Mutating an antibody Fv against a Gemella Sui1 domain protein

The target was a translation initiation factor Sui1 domain protein from Gemella, possibly just one domain of it. Its binding site spanned strands, helices and loops, mixing acidic side chains with hydrophobic ones.

Target sequence: MNWFEITLIDGNRGLINLNNIVDIWKGLNDEYATISQVNGEEIEVPASEYDRLKRALDIKGYVLGGF

Starting Fv: VH: EVQLVQSGAEVKKPGDSLKISCKGSGYNFTDYRIGWVRQKPGKGLEWMGIIYPRVSFARYSPSSLGQVSISVDKSISTAYLQWSSLKASDTAMYYCAREILGRVSGSRSVDFDYWGQGTLVTVSS VL: QSVLTQPPSVSAAPGQKVTISCSGSNSNIGRFYVSWYQQLPETAPKLLIYEDSIRSSGIPDRFSGSKSGTSATLGITGLQTGDEADYYCGTFDRSTKAGVFGTGTKVTVL

All structures and outcomes here were computational predictions, not experimental results. Numbering is sequential along each chain and follows no antibody scheme.

In the starting model, heavy-chain Y52, R59 and R108 gathered around target D23, while light-chain aromatics lay against target W25 and L28. Each round tested a mutation against the parent sequence, meaning the best design up to that point.

1. Light-chain K97H was predicted to leave binding about the same as the parent sequence's. Lysine had formed a salt bridge with target E42, which histidine only grazed, and heavy-chain R59 lost its links to target D23 and S36. These polar contacts appeared dispensable, but with no gain, K97 stayed.

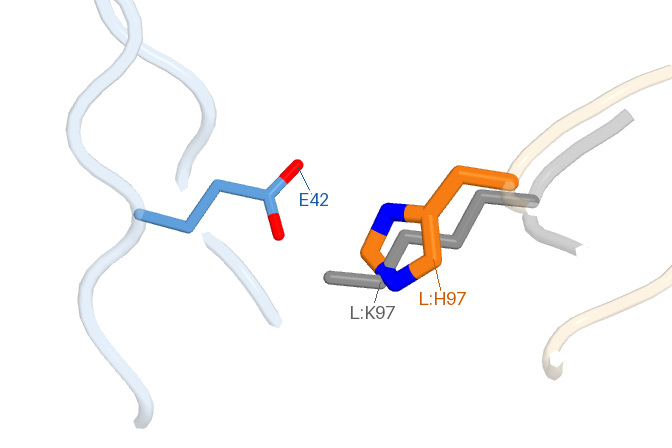
Light-chain K97H beside target E42, with the old side chain gray, the new one orange and the target blue. Throughout, dashed lines are the polar contacts of just the one model drawn; the text goes by what most predictions agree on, which may be fewer bonds.

2. Heavy-chain D31K came out as affinity-preserving in the model. Aspartate had rested against target V63, whereas lysine hardly reached it. Heavy-chain R59 and G106 also lost bonds to target E42 and Y50, respectively. Tolerating a charge reversal suggested that the negative charge was not essential. D31 was retained.

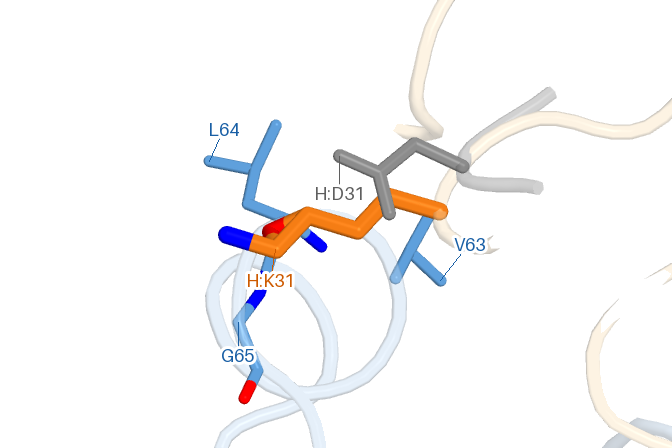
Heavy-chain D31K with target V63, L64 and G65.

3. The heavy-chain S107Q variant was computed to perform on par with the parent sequence. Both side chains sat against target L28, so the longer polar one apparently added nothing useful to CDR-H3. The heavy-chain R59 bridge to target E42 and the light-chain F92 contact with target W25 dropped out. Serine stayed.

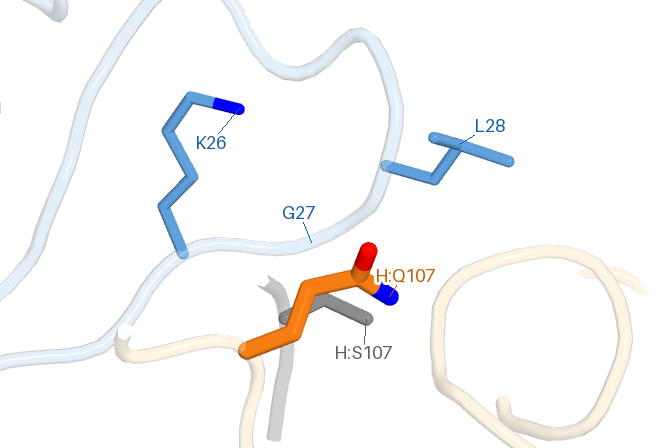
Heavy-chain S107Q with target K26, G27 and L28.

4. Heavy-chain R103L strengthened predicted binding. Arginine had paired with target D58 and touched G61; leucine instead met L57 on a target helix, and the pose shifted. Heavy-chain V55 gained contact with target V22, although salt bridges to target E42 and D30 were lost elsewhere. This part of CDR-H3 seemed better served by hydrophobic packing than by charge pairing. R103L was carried forward.

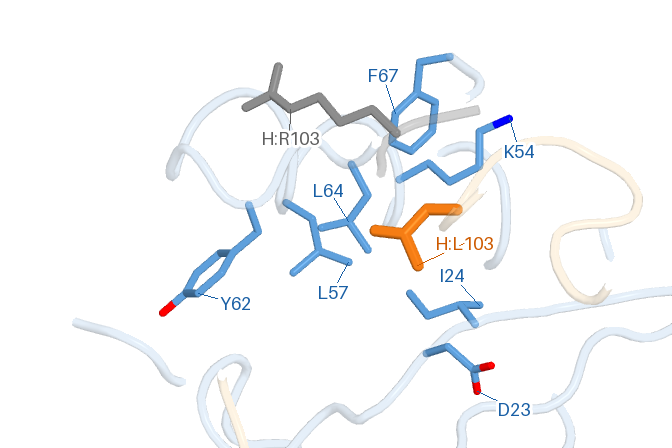
Heavy-chain R103L, with the old binder overlaid on the new pose, near target K54, L57, Y62 and L64.

5. Light-chain Y33F underperformed the new parent sequence in modelled binding. Either ring lay against target L28, so the contacts did not explain the drop. The hydroxyl, the only chemical difference, may have suited a partly exposed position. Tyrosine was kept.

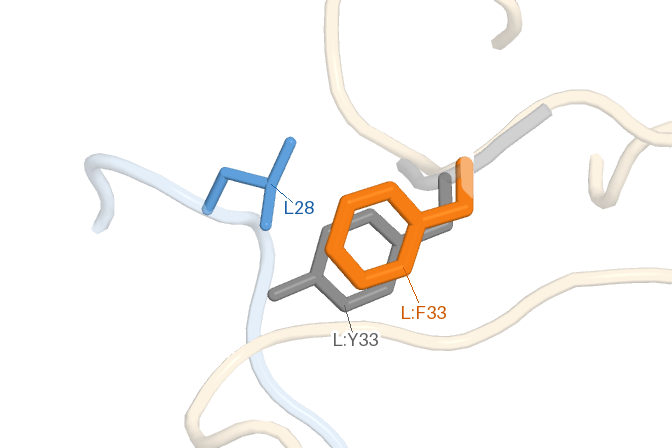
Light-chain Y33F beside target L28.

6. Heavy-chain F57Y was predicted to make a poorer binder. This CDR-H2 ring covered target V22 and V38 both before and after. The contacts offered no clear cause, though bringing a hydroxyl near two valines could carry a desolvation cost. F57 remained.

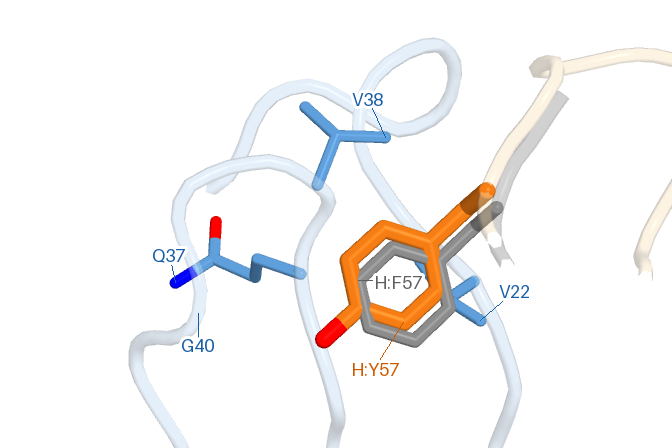
Heavy-chain F57Y with target V22, Q37, V38 and G40.

7. Heavy-chain S107R was computed to lower affinity. In this parent sequence, serine only brushed target K26. Arginine reached target L28, while light-chain R94 lost contact with target W25. Since glutamine had been tolerated, albeit in an earlier background, arginine's charge or extra length may have been the problem. The mutation was dropped.

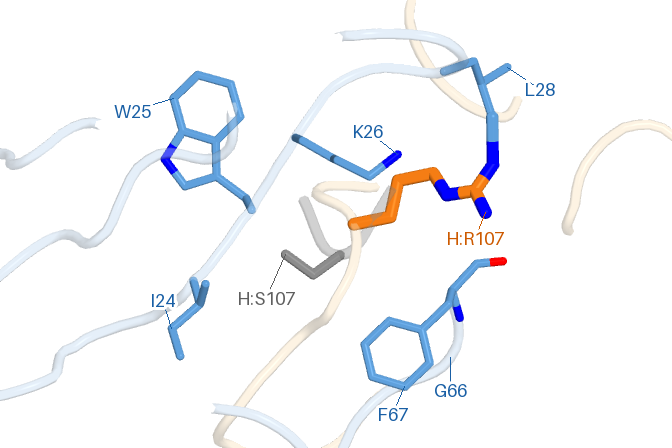
Heavy-chain S107R near target I24, W25, K26 and L28.

8. The heavy-chain V104I variant performed better than the parent sequence in the prediction. Valine's backbone had hydrogen-bonded to target Y50, whereas isoleucine made only glancing contact with target Y50 and K54. That did not account for the gain, although a little more hydrophobic bulk beside the helix might have helped. V104I joined R103L in the parent sequence.

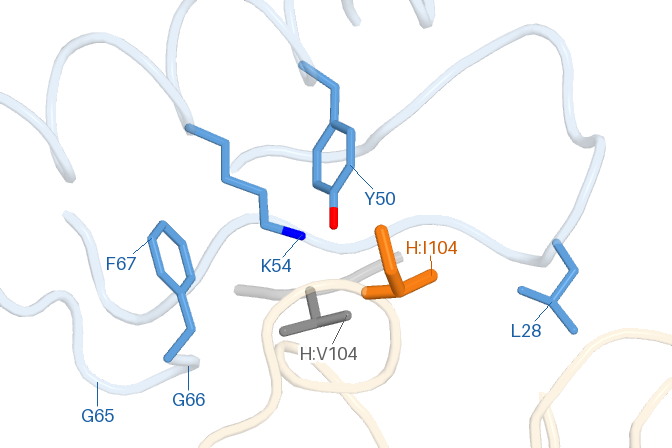
Heavy-chain V104I near target L28, Y50, K54 and F67.

9. Heavy-chain D31H weakened modelled binding. Histidine kept the contact with target V63, heavy-chain L103 also reached that valine, and heavy-chain R59 gained a salt bridge to target D23. The added contacts left the decline unexplained, and lysine's earlier neutral result argued against simply blaming the lost negative charge. D31 stayed.

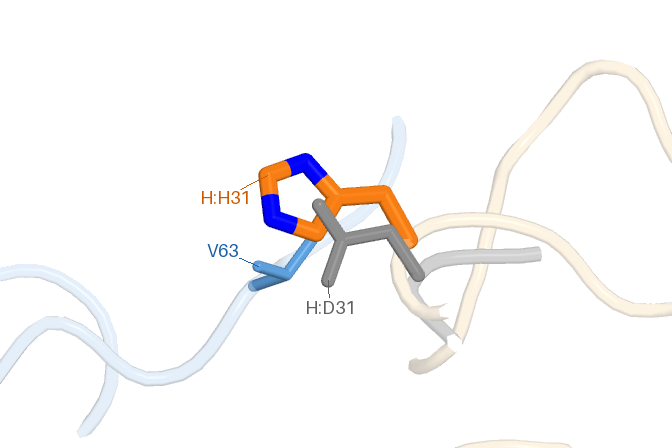
Heavy-chain D31H beside target V63.

10. Light-chain R31T roughly matched the parent sequence in predicted binding. Threonine gave up the salt bridge to target D30 but preserved the backbone-to-backbone hydrogen bond with target L28, which needs no particular side chain. The pose moved, light-chain F32 left target G27, and heavy-chain R108 gained a possibly compensating bridge to target E42. R31 was retained.

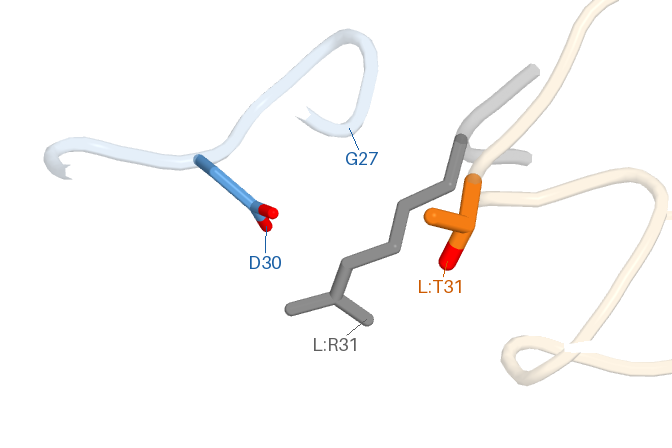
Light-chain R31T with target G27 and D30.

11. Light-chain F32N was predicted to leave the Fv a poorer binder. Phenylalanine had lain against target W25 and G27; the smaller, polar asparagine merely skimmed W25 and L28. New contacts from heavy-chain R54 and R59 apparently could not replace the ring's packing. F32 was kept.

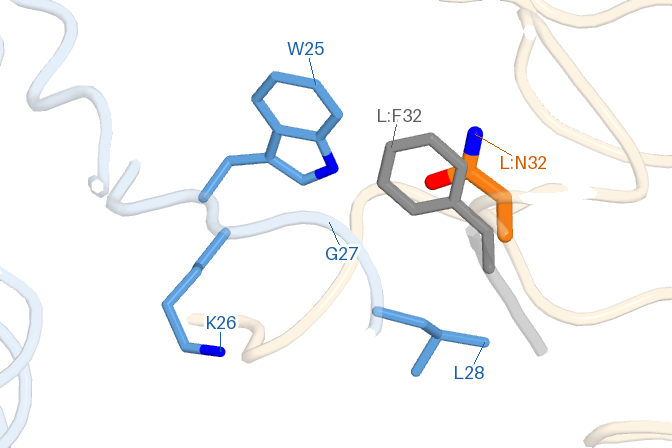
Light-chain F32N with target W25, K26, G27 and L28.

12. Heavy-chain Y52K came out as sharply affinity-lowering in the model. Tyrosine had fitted against target V22, D23 and G65 while hydrogen-bonding to D23. With lysine, the Fv could not be placed reliably, so its new contacts were unknown. A flexible positive charge seemed no substitute for a ring and hydroxyl, even beside an aspartate. Y52 stayed.

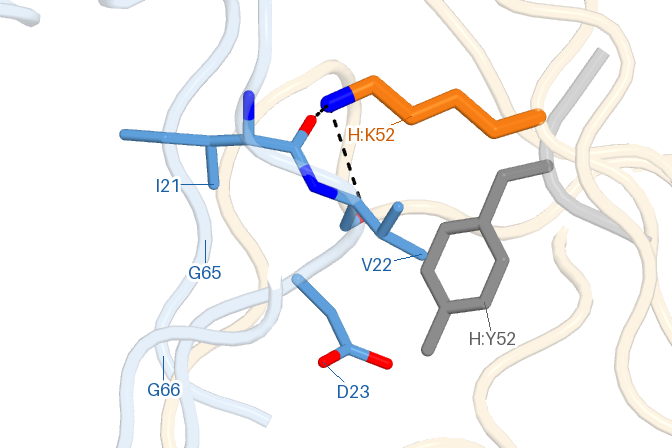
Heavy-chain Y52K near target V22, D23 and G65.

13. The heavy-chain R33N variant was computed to perform about as well as the parent sequence. Arginine had touched target G65, while asparagine found no consistent partner. In the shifted pose, heavy-chain Y32, R54 and R59 gained contacts and heavy-chain R108 lost its hydrogen bond to target S36, perhaps an even trade. The mutation was not kept.

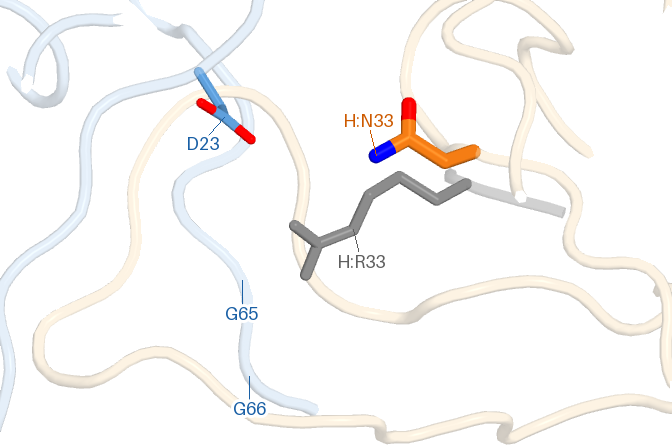
Heavy-chain R33N with target D23, G65 and G66.

14. Light-chain Y33D greatly weakened predicted binding. Aspartate lost tyrosine's hold on target L28, and the pose shifted, with heavy-chain R59 and L103 forming new polar contacts. A short, charged group is a poor partner for leucine. Together with round 5, this suggested that both the ring and its hydroxyl mattered. Y33 remained.

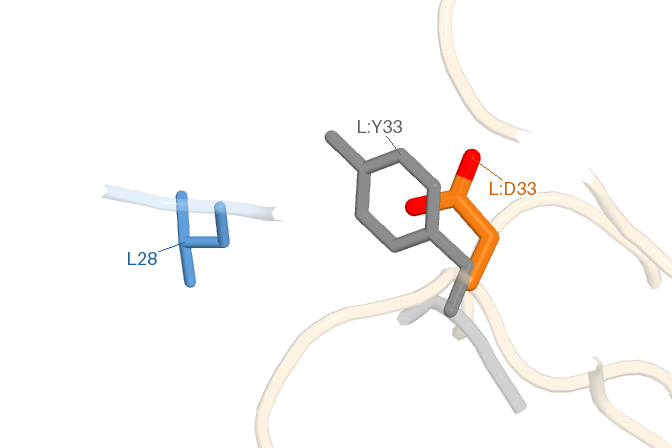
Light-chain Y33D beside target L28.

15. Light-chain F32H paralleled the parent sequence in modelled binding. Histidine held on to target W25 but not G27, amid mixed gains and losses elsewhere. Set against asparagine in round 11, this implied that a flat ring facing the tryptophan was the useful feature. The parent sequence was unchanged.

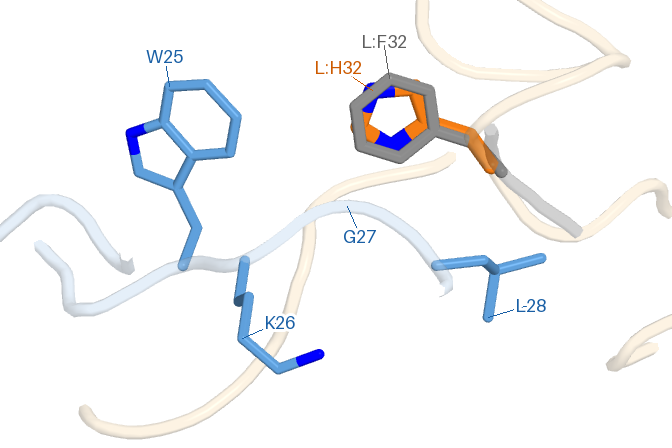
Light-chain F32H with target W25, K26, G27 and L28.

16. Heavy-chain S105I was predicted to make a better binder. Serine had made no lasting contact, whereas isoleucine nestled among target I24, Y50, L53, K54, L57 and V63. As the pose shifted, heavy-chain R54 hydrogen-bonded to the target backbone at L18 and V22, and heavy-chain L103 replaced heavy-chain D31 against target V63. Filling this largely hydrophobic pocket probably drove the gain. S105I was carried forward.

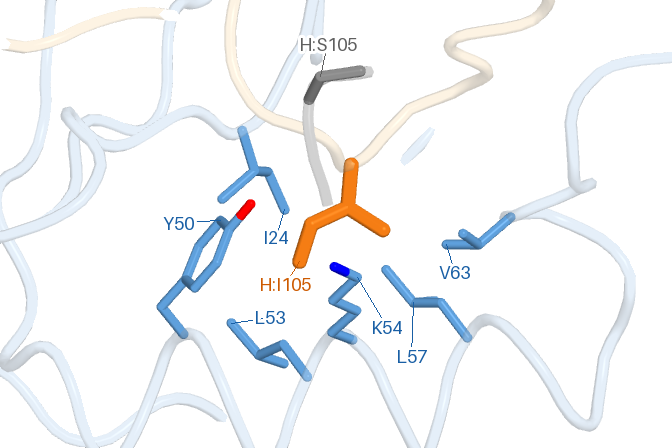
Heavy-chain S105I, with the old binder overlaid on the new pose, among target I24, Y50, L53, K54, L57 and V63.

The best design overall carried heavy-chain R103L/V104I/S105I. It was predicted to bind far better than the starting Fv, with moderate confidence in the modelled interface.

Final Fv: VH: EVQLVQSGAEVKKPGDSLKISCKGSGYNFTDYRIGWVRQKPGKGLEWMGIIYPRVSFARYSPSSLGQVSISVDKSISTAYLQWSSLKASDTAMYYCAREILGLIIGSRSVDFDYWGQGTLVTVSS VL: QSVLTQPPSVSAAPGQKVTISCSGSNSNIGRFYVSWYQQLPETAPKLLIYEDSIRSSGIPDRFSGSKSGTSATLGITGLQTGDEADYYCGTFDRSTKAGVFGTGTKVTVL

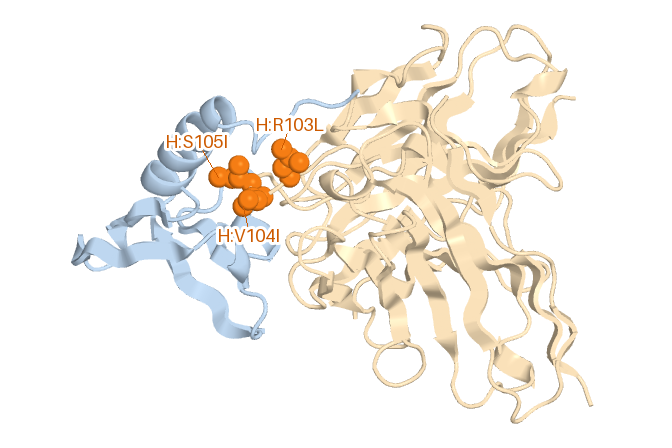
The whole final complex, with the target pale blue, the binder pale orange and the side chains of heavy-chain R103L/V104I/S105I as orange spheres.

Above all, the predictions favored aliphatic side chains at heavy-chain positions 103 to 105. In the final model, heavy-chain L103 lay along target Y62, V63 and L64. Heavy-chain I104 touched target L18 and Y62 and made backbone hydrogen bonds with target I24 and Y62, while heavy-chain I105 filled the pocket between target I24 and the helix bearing Y50 and L57.

Around that core, they favored keeping the aromatics: tyrosine at heavy-chain 52 for target V22 and D23, phenylalanine at heavy-chain 57 for target V22 and V38, tyrosine at light-chain 33 for target L28, and a ring at light-chain 32 for target W25. The salt bridges from light-chain R31 and K97 looked individually expendable. The changes to avoid most were swapping either tyrosine for the charged residues tried. Adding a hydroxyl at heavy-chain 57 or removing one at light-chain 33 was also disfavored, as were asparagine at light-chain 32, histidine at heavy-chain 31 and arginine at heavy-chain 107.